How does a binder grip a surface where charged and greasy side chains sit side by side? The target, a UspA domain-containing protein from Myxococcia, offers strands that mix glutamates with valines and isoleucine, flanked by helices bearing arginine and lysine. Covering the hydrocarbon risks stripping water from polar groups, which then need new partners.

The target sequence is: MIHHILVAIDGSQTSRKAARFAHDLAQQTGSRITLLFVLEPPRMLSLGFLDSEIISGPQRSPEELDAVRRMLDEVAADLPKAQVEKVVEIGRPADTIVSMADKLGADHIVVGARGLNPGGKWLLGSVSDRVVQHAGRPVTVVH

Our starting binder is a nanobody: QVQLQESGGGLVQAGGSLRLSCAASGNTFSLYGMGWYRQAPGKEREFVAAISSSGGTEYADSVKGRFTISRDNAKNTVYLQMNSLKPEDTAVYYCASISNPYWGQGTQVTVSS

Here is the predicted structure of the unmutated complex.
């Protein structure tokens, strides 16, 4: 049974759709929700969850962390009557999503998908693909 | 309730070392990433170092190679080993959770020339 859903959030519309899907599922199952934002170190080449550049002012300023927390507050506000925890963690996105699901006892992961190929078929993004491959638990990919 | 208690600050000569500690109350400390920040008089608080719940670390460029962050989850404690201290490192140092900042009272570090 589903009791705890972890949702990967990067501020994109796709990740917000993932949060709304998780909310519907949580309302039906009585599950709690963790919203996870993974803050990728600057030396890593890309952020798998963001379609735009990360906040890149002075390194890890309190203002940058506050902006991430406010974004998570906005996402949580769209999930009324749900038990929602907001978590920010540093690391590689896919690895961090899987390890945090283990540590927090999430039994289900919800992630957003990325884009279409030229043939119109949905393809998993590099982060969501790795999460699906390594999660060790059910994963819902939301388009 | 989570409370953070910084300690280990003091007066040290340039080139010296200090080890700061941050003790957290509560039983969920090990689940979350922690960071050190500092604030010099008249300046904004700035990032110093962070350690993830899995032990991954990140440092501000100004301290990389000189400072080391570590954690002991059995003691609910995060450490900042500060070596090769410079007068520019003079500040109040704060510990905080990355996810939800409960700022401690801070600990003063003063580096004299």
């Amino acid at each position: 049974m589903i009791h705890h859903i972890l949702v990967a959030i990067d501020g994109s519309q796709t990740s917000r759709k993932a949060a709304r899907f998780a909310h519907d599922l949580a309302q039906q199952t009585g599950s709690r929700i963790t919203l996870l934002f993974v803050l990728e170190p600057p030396r890593m080449l890309s952020l798998g969850f963001l379609d735009s550049e990360i906040i890149s002012g002075p390194q890890r300023s309190p203002e940058e962390l506050d902006a991430v927390r406010r974004m998570l507050d906005e996402v949580a506000a769209d999930l009324p009557k749900a038990q929602v925890e907001k978590v920010v963690e540093i690391g590689r996105p896919a690895d961090t999503i899987v390890s945090m699901a283990d540590k927090l006892g999430a039994d289900h992961i919800v992630v957003g998908a990325r884009g279409l190929n030229p043939g119109g078929k949905w393809l998993l993004g590099s982060v969501s693909d790795r999460v699906v491959q390594h999660a060790g638990r059910p994963v819902t990919v939301v388009h | 309730q989570v409370q953070l208690q910084e300690s280990g600050g003091g007066l040290v000569q340039a080139g010296g070392s200090l080890r700061l500690s941050c003790a957290a109350s509560g039983n969920t400390f090990s689940l979350y990433g922690m960071g050190w920040y500092r604030q010099a008089p008249g300046k904004e608080r700035e990032f110093v170092a962070a350690i993830s719940s899995s032990g991954g670390t990140e440092y501000a460029d100004s301290v990389k190679g000189r400072f080391t962050i570590s954690r002991d989850n059995a003691k609910n404690t995060v450490y900042l080993q500060m070596n090769s201290l410079k007068p520019e490192d003079t500040a109040v140092y704060y510990c905080a959770s990355i996810s939800n900042p409960y700022w401690g009272q801070g600990t003063q570090v003063t580096v004299s020339s």

All structures and binding outcomes here are computed predictions, with no affinity measurements behind them. Numbering runs sequentially along each chain rather than by an antibody scheme, and substitutions are always in the binder.

We begin with L31F+P101A. L31 in CDR1 rests against target K103 and L104, and P101 in CDR3 against target R69. Predicted affinity decreases sharply from the start. No reliable binding arrangement emerges, so contacts cannot tell us why.

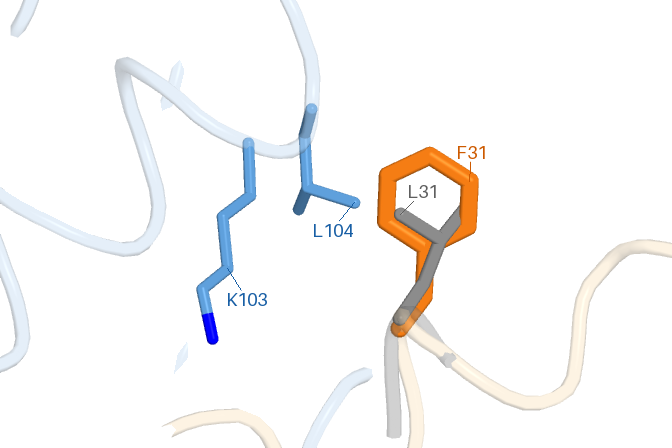
L31F is overlaid on the earlier pose, with the old side chain gray, the new one orange, and target K103 and L104 blue. These views use one predicted model apiece and draw its polar contacts as dashes; the text goes by what most predictions agree on, which may be fewer bonds.

S54Y+E58D alters CDR2, where S54 hydrogen-bonds to target K103 and E58 forms a salt bridge with target R60. This variant is a poorer predicted binder. D58 keeps the bridge, while Y54 trades the lysine for target T96 and S99. That trade or the shorter acid may be responsible.

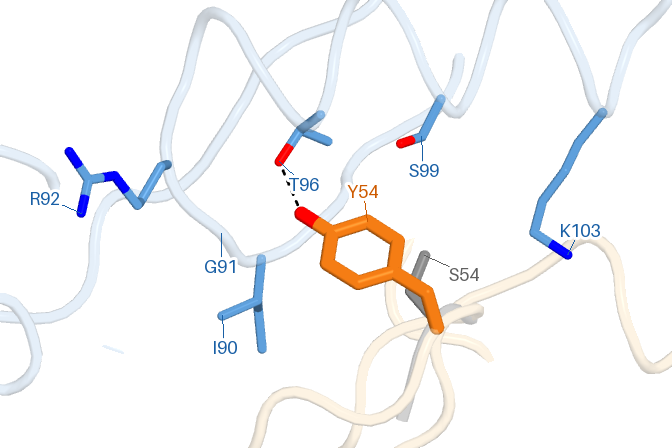
S54Y is shown with target T96, S99 and K103.

In G33S+T57D, the old G33 only grazes target E89, and T57 has no steady partner. Predicted affinity increases, making this the running best. S33 hydrogen-bonds to target E89 through both backbone and side chain, and to the backbone of target I90, against which it also packs. D57 stays unengaged, so the small hydroxyl satisfying polar strand groups is the likelier explanation, though it is not tested alone.

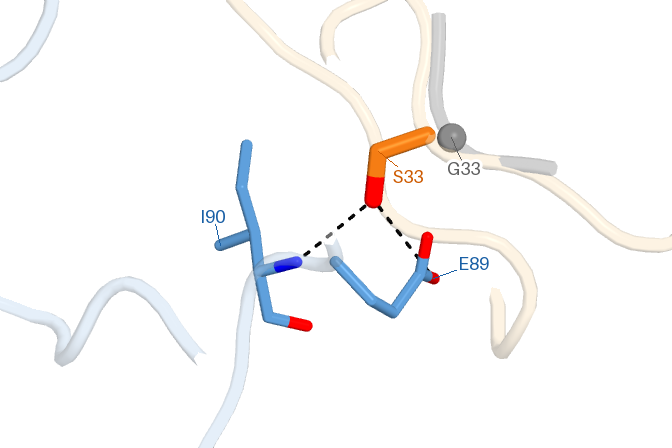
G33S is shown with target E89 and I90.

Next comes Y32I+S53A. Y32 hydrogen-bonds to target E85 and covers target V87, while S53 bonds to target E89 and K103. The result is a poorer predicted binder. I32 merely brushes target E89, and A53 keeps only its backbone bond. Removing the hydroxyls plausibly leaves target charges less well partnered.

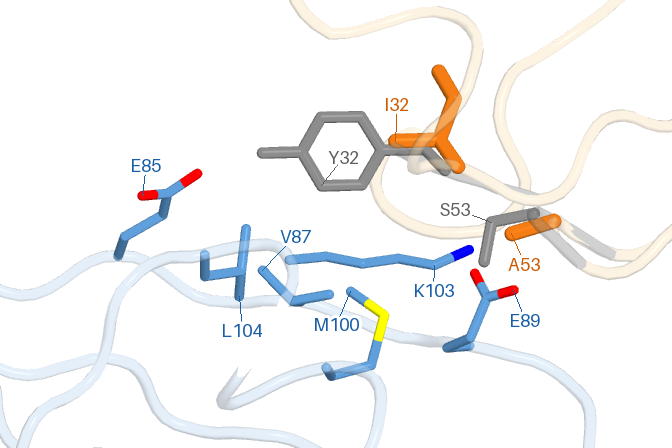
Y32I+S53A is shown with target E85, V87, E89 and K103.

N100Q lengthens a CDR3 residue that scarcely reaches target R69. The variant is a better predicted binder, and we carry it forward. The Q100 backbone bonds to target R69 and its side chain to the backbone of target K86, while binder S97 gains a backbone bond to the same arginine. The extra methylene probably gives the amide reach and helps the loop settle.

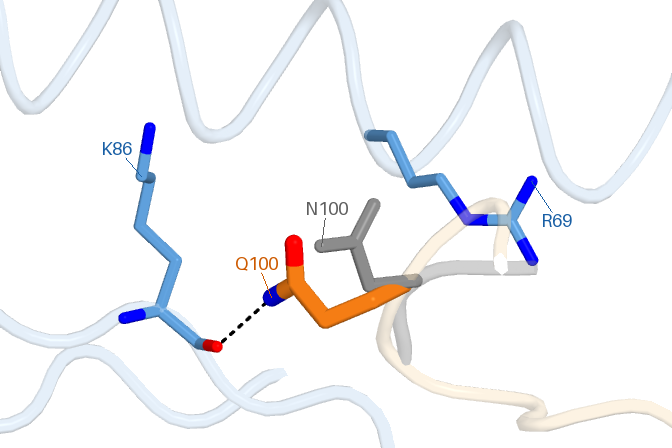
N100Q is shown with target R69 and K86.

Now consider M34V+S52R+S99I+Q100R. M34 has no lasting contact, S52 lies against target I90, and S99 and Q100 bond to target R69 and the strand backbone. Predicted affinity decreases steeply, and the model finds no convincing complex. Bulkier residues may crowd the strand, but we cannot single one out.

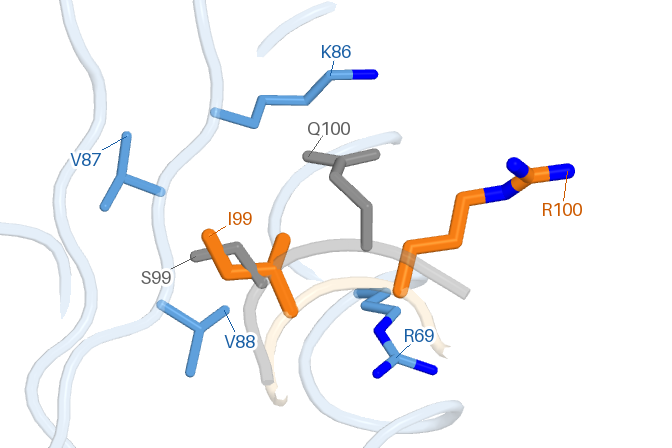
S99I+Q100R is overlaid on the earlier pose beside target R69, K86, V87 and V88.

E58L+Q100N changes that same glutamine along with E58, which contacts target P41 and Q59 and pairs with target R60. This is a much poorer predicted binder. L58 only skims target L39 and I90, and N100 loses steady contact. Giving up the salt bridge likely compounds the cost of shortening the amide again.

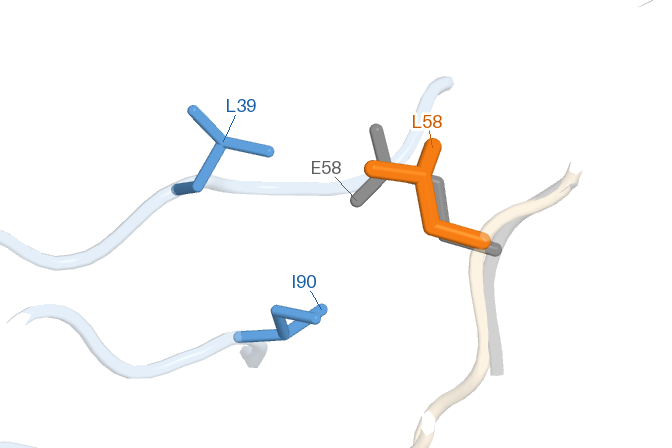
E58L is shown near target L39 and I90, with the old binder overlaid on the new pose.

S33N+S53G replaces both serines that hydrogen-bond to target E89. We see a large decrease in predicted affinity, with no dependable pose. Asparagine may fit badly against the strand, and glycine sacrifices a hydroxyl while perhaps loosening CDR2.

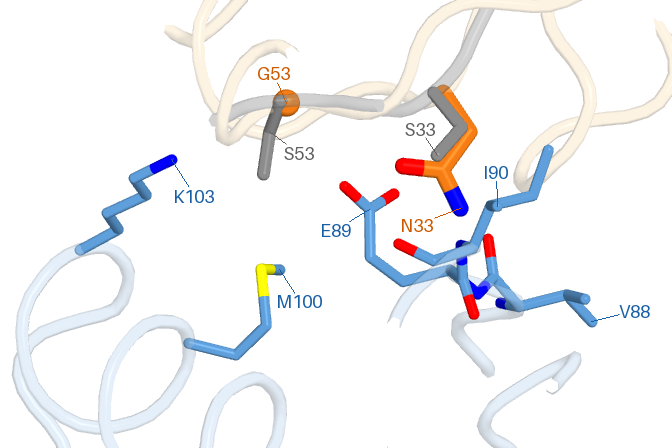
S33N+S53G is overlaid on the earlier pose beside target E89, I90 and K103.

L31I+S52R+S53T+P101R spans all three loops. The old residues meet, respectively, target K103 and L104, target I90, target E89 and K103, and target R69. The variant is a far poorer predicted binder, and its placement is uncertain. New arginines near the target's positive side chains could bring repulsion as well as crowding.

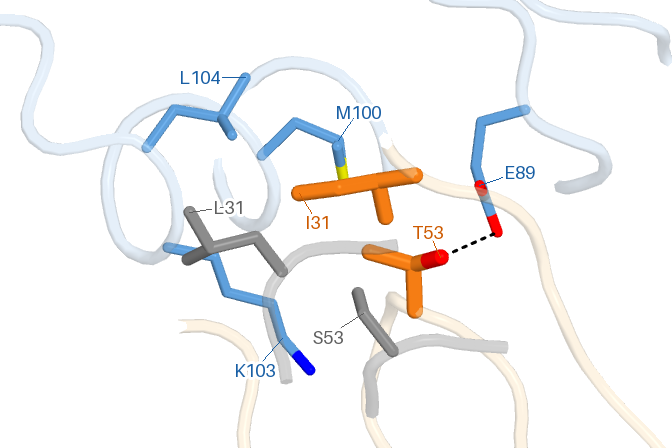
L31I+S53T is shown with target E89, M100, K103 and L104.

With S30G+S33Y, we change the unengaged S30 and the serine tucked against target E89 and I90. Predicted affinity decreases greatly. There is no trustworthy pose to inspect, but a tyrosine ring is probably too large for the space serine occupies.

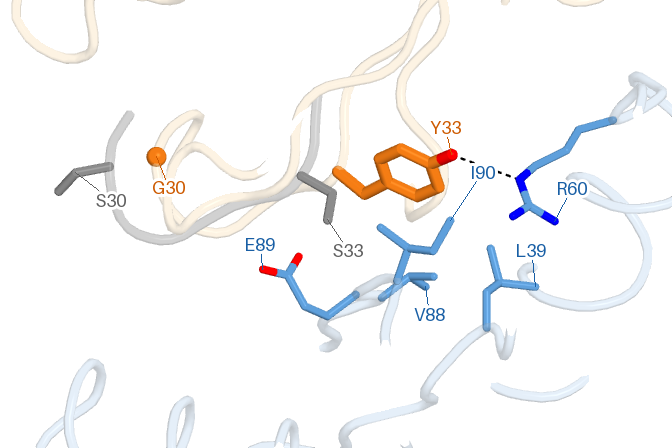
S30G+S33Y is shown with target V88, E89 and I90.

L31I+S53L revisits L31, lying on target K103 and L104, and S53, bonded to target E89 and K103. This better predicted binder becomes the running best. L53 retains the backbone bond to target E89 and nestles against target M100 and K103. I31 disengages, while binder Y32 gains packing on target E85 and L104. Nonpolar contact may compensate for the lost hydroxyl.

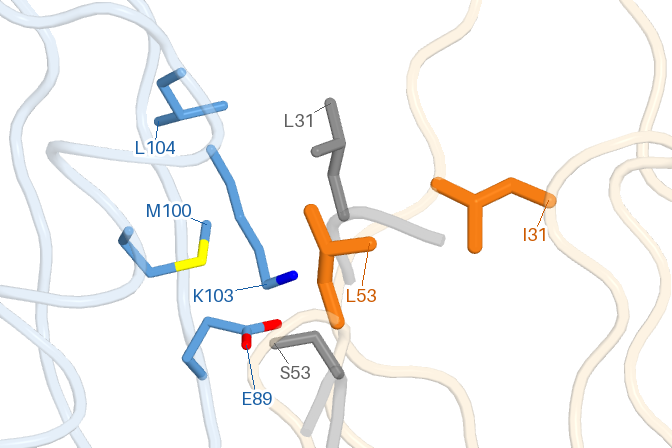
L31I+S53L is shown with target E89, M100, K103 and L104.

In F29S+S30G+L53S+G56F, that leucine changes together with F29 and S30, which lack steady contacts, and G56, which just reaches target I90. Predicted affinity increases, and all four substitutions are kept. F56 spreads across target P41, I90, G91 and R92, and S53 regains its side-chain bond to target E89. S29 and G30 make little or no contact. The ring's added coverage is a plausible cause, although it is not isolated.

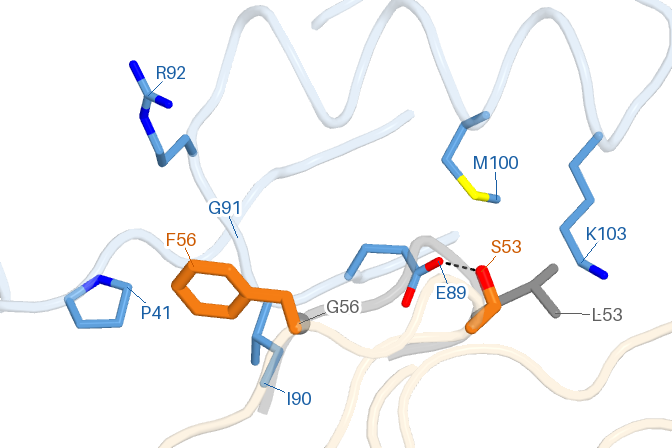
L53S+G56F is shown with target P41, E89, I90, G91, R92 and K103.

F56T+Y59H+S97W+S99W replaces that ring, a tyrosine grazing target Q59, and two serines whose backbones bond to target R69. A much poorer predicted binder results. T56 and W97 hardly touch the target, and H59 has no steady partner. W99 packs against target V88 but loses serine's bond to its backbone. Lost coverage and lost hydrogen bonds probably both matter.

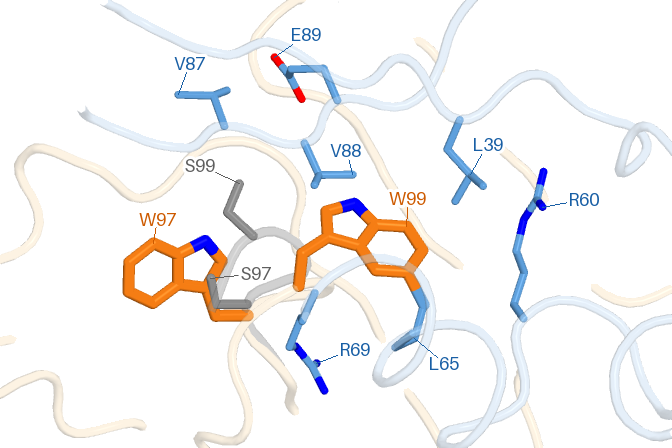
S97W+S99W is shown with target L65, R69, V87 and V88.

Take Y32L+S53W+S99M+Q100K. Y32 now stretches from target E85 to target L104, the serines bond to target E89 and the target V88 backbone, and Q100 by now only grazes target R69. Predicted affinity decreases substantially, and the binder shifts. L32 lets go of target E85 and V87, W53 and M99 exchange side-chain hydrogen bonds for packing, and K100 stays peripheral. Greasy contact apparently cannot replace all these polar interactions at once.

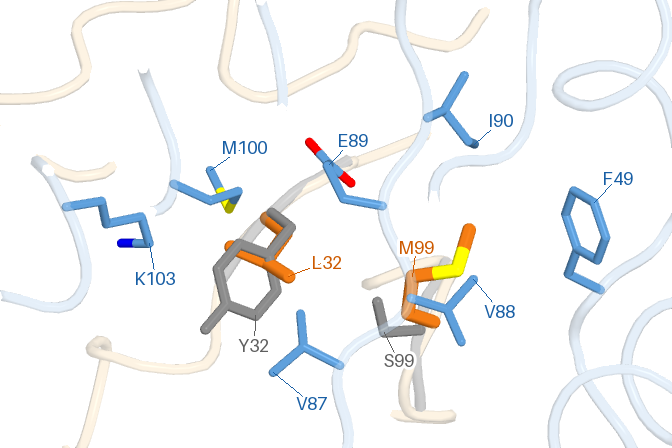
Y32L+S99M is shown near target F49, V88, E89 and M100, with the old binder overlaid on the new pose.

Y32P+S33A changes the same tyrosine and the serine bonded to target E89 and I90. This variant is a far poorer predicted binder. P32 touches only target V87, while A33 keeps its backbone bond and packing but has no hydroxyl to offer. Those losses, perhaps with strain from proline, likely explain the decrease.

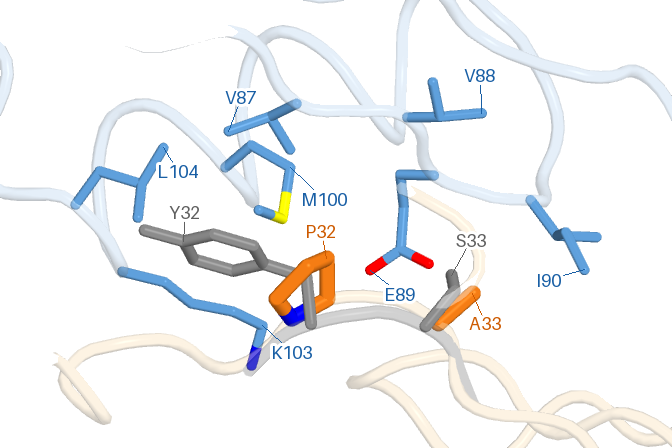
Y32P+S33A is shown with target V87, E89, I90 and L104.

The overall best therefore carries F29S+S30G+L31I+G33S+G56F+T57D+N100Q. It is a far better predicted binder than the start, with a confidently modelled interface.

Its sequence is: QVQLQESGGGLVQAGGSLRLSCAASGNTSGIYSMGWYRQAPGKEREFVAAISSSGFDEYADSVKGRFTISRDNAKNTVYLQMNSLKPEDTAVYYCASISQPYWGQGTQVTVSS

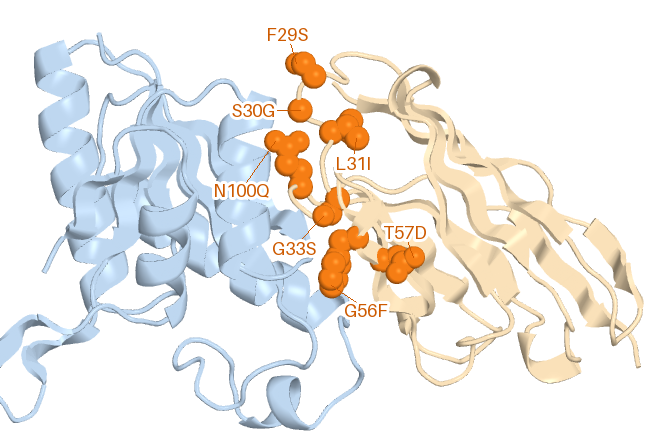
The whole final complex shows the target in pale blue and the binder in pale orange, with side chains that differ from the start as orange spheres.

So what does this target want? The predictions favor aromatic coverage around small hydrogen-bonding residues. In the binder, that means tyrosine at 32 spanning strand and helix, phenylalanine at 56 over target I90 and its neighboring loops, and serine at 33 facing target E89. Position 53 accepts serine or leucine, each keeping a backbone bond to that glutamate.

They also favor glutamate at 58 opposite target R60, and a CDR3 that presents its backbone to target R69, with serine at 99 and glutamine rather than asparagine at 100. Avoid bulk at 33, new arginines along the interface, and removal of the Y32 ring or E58 charge, remembering that these warnings come from substitutions made in combination.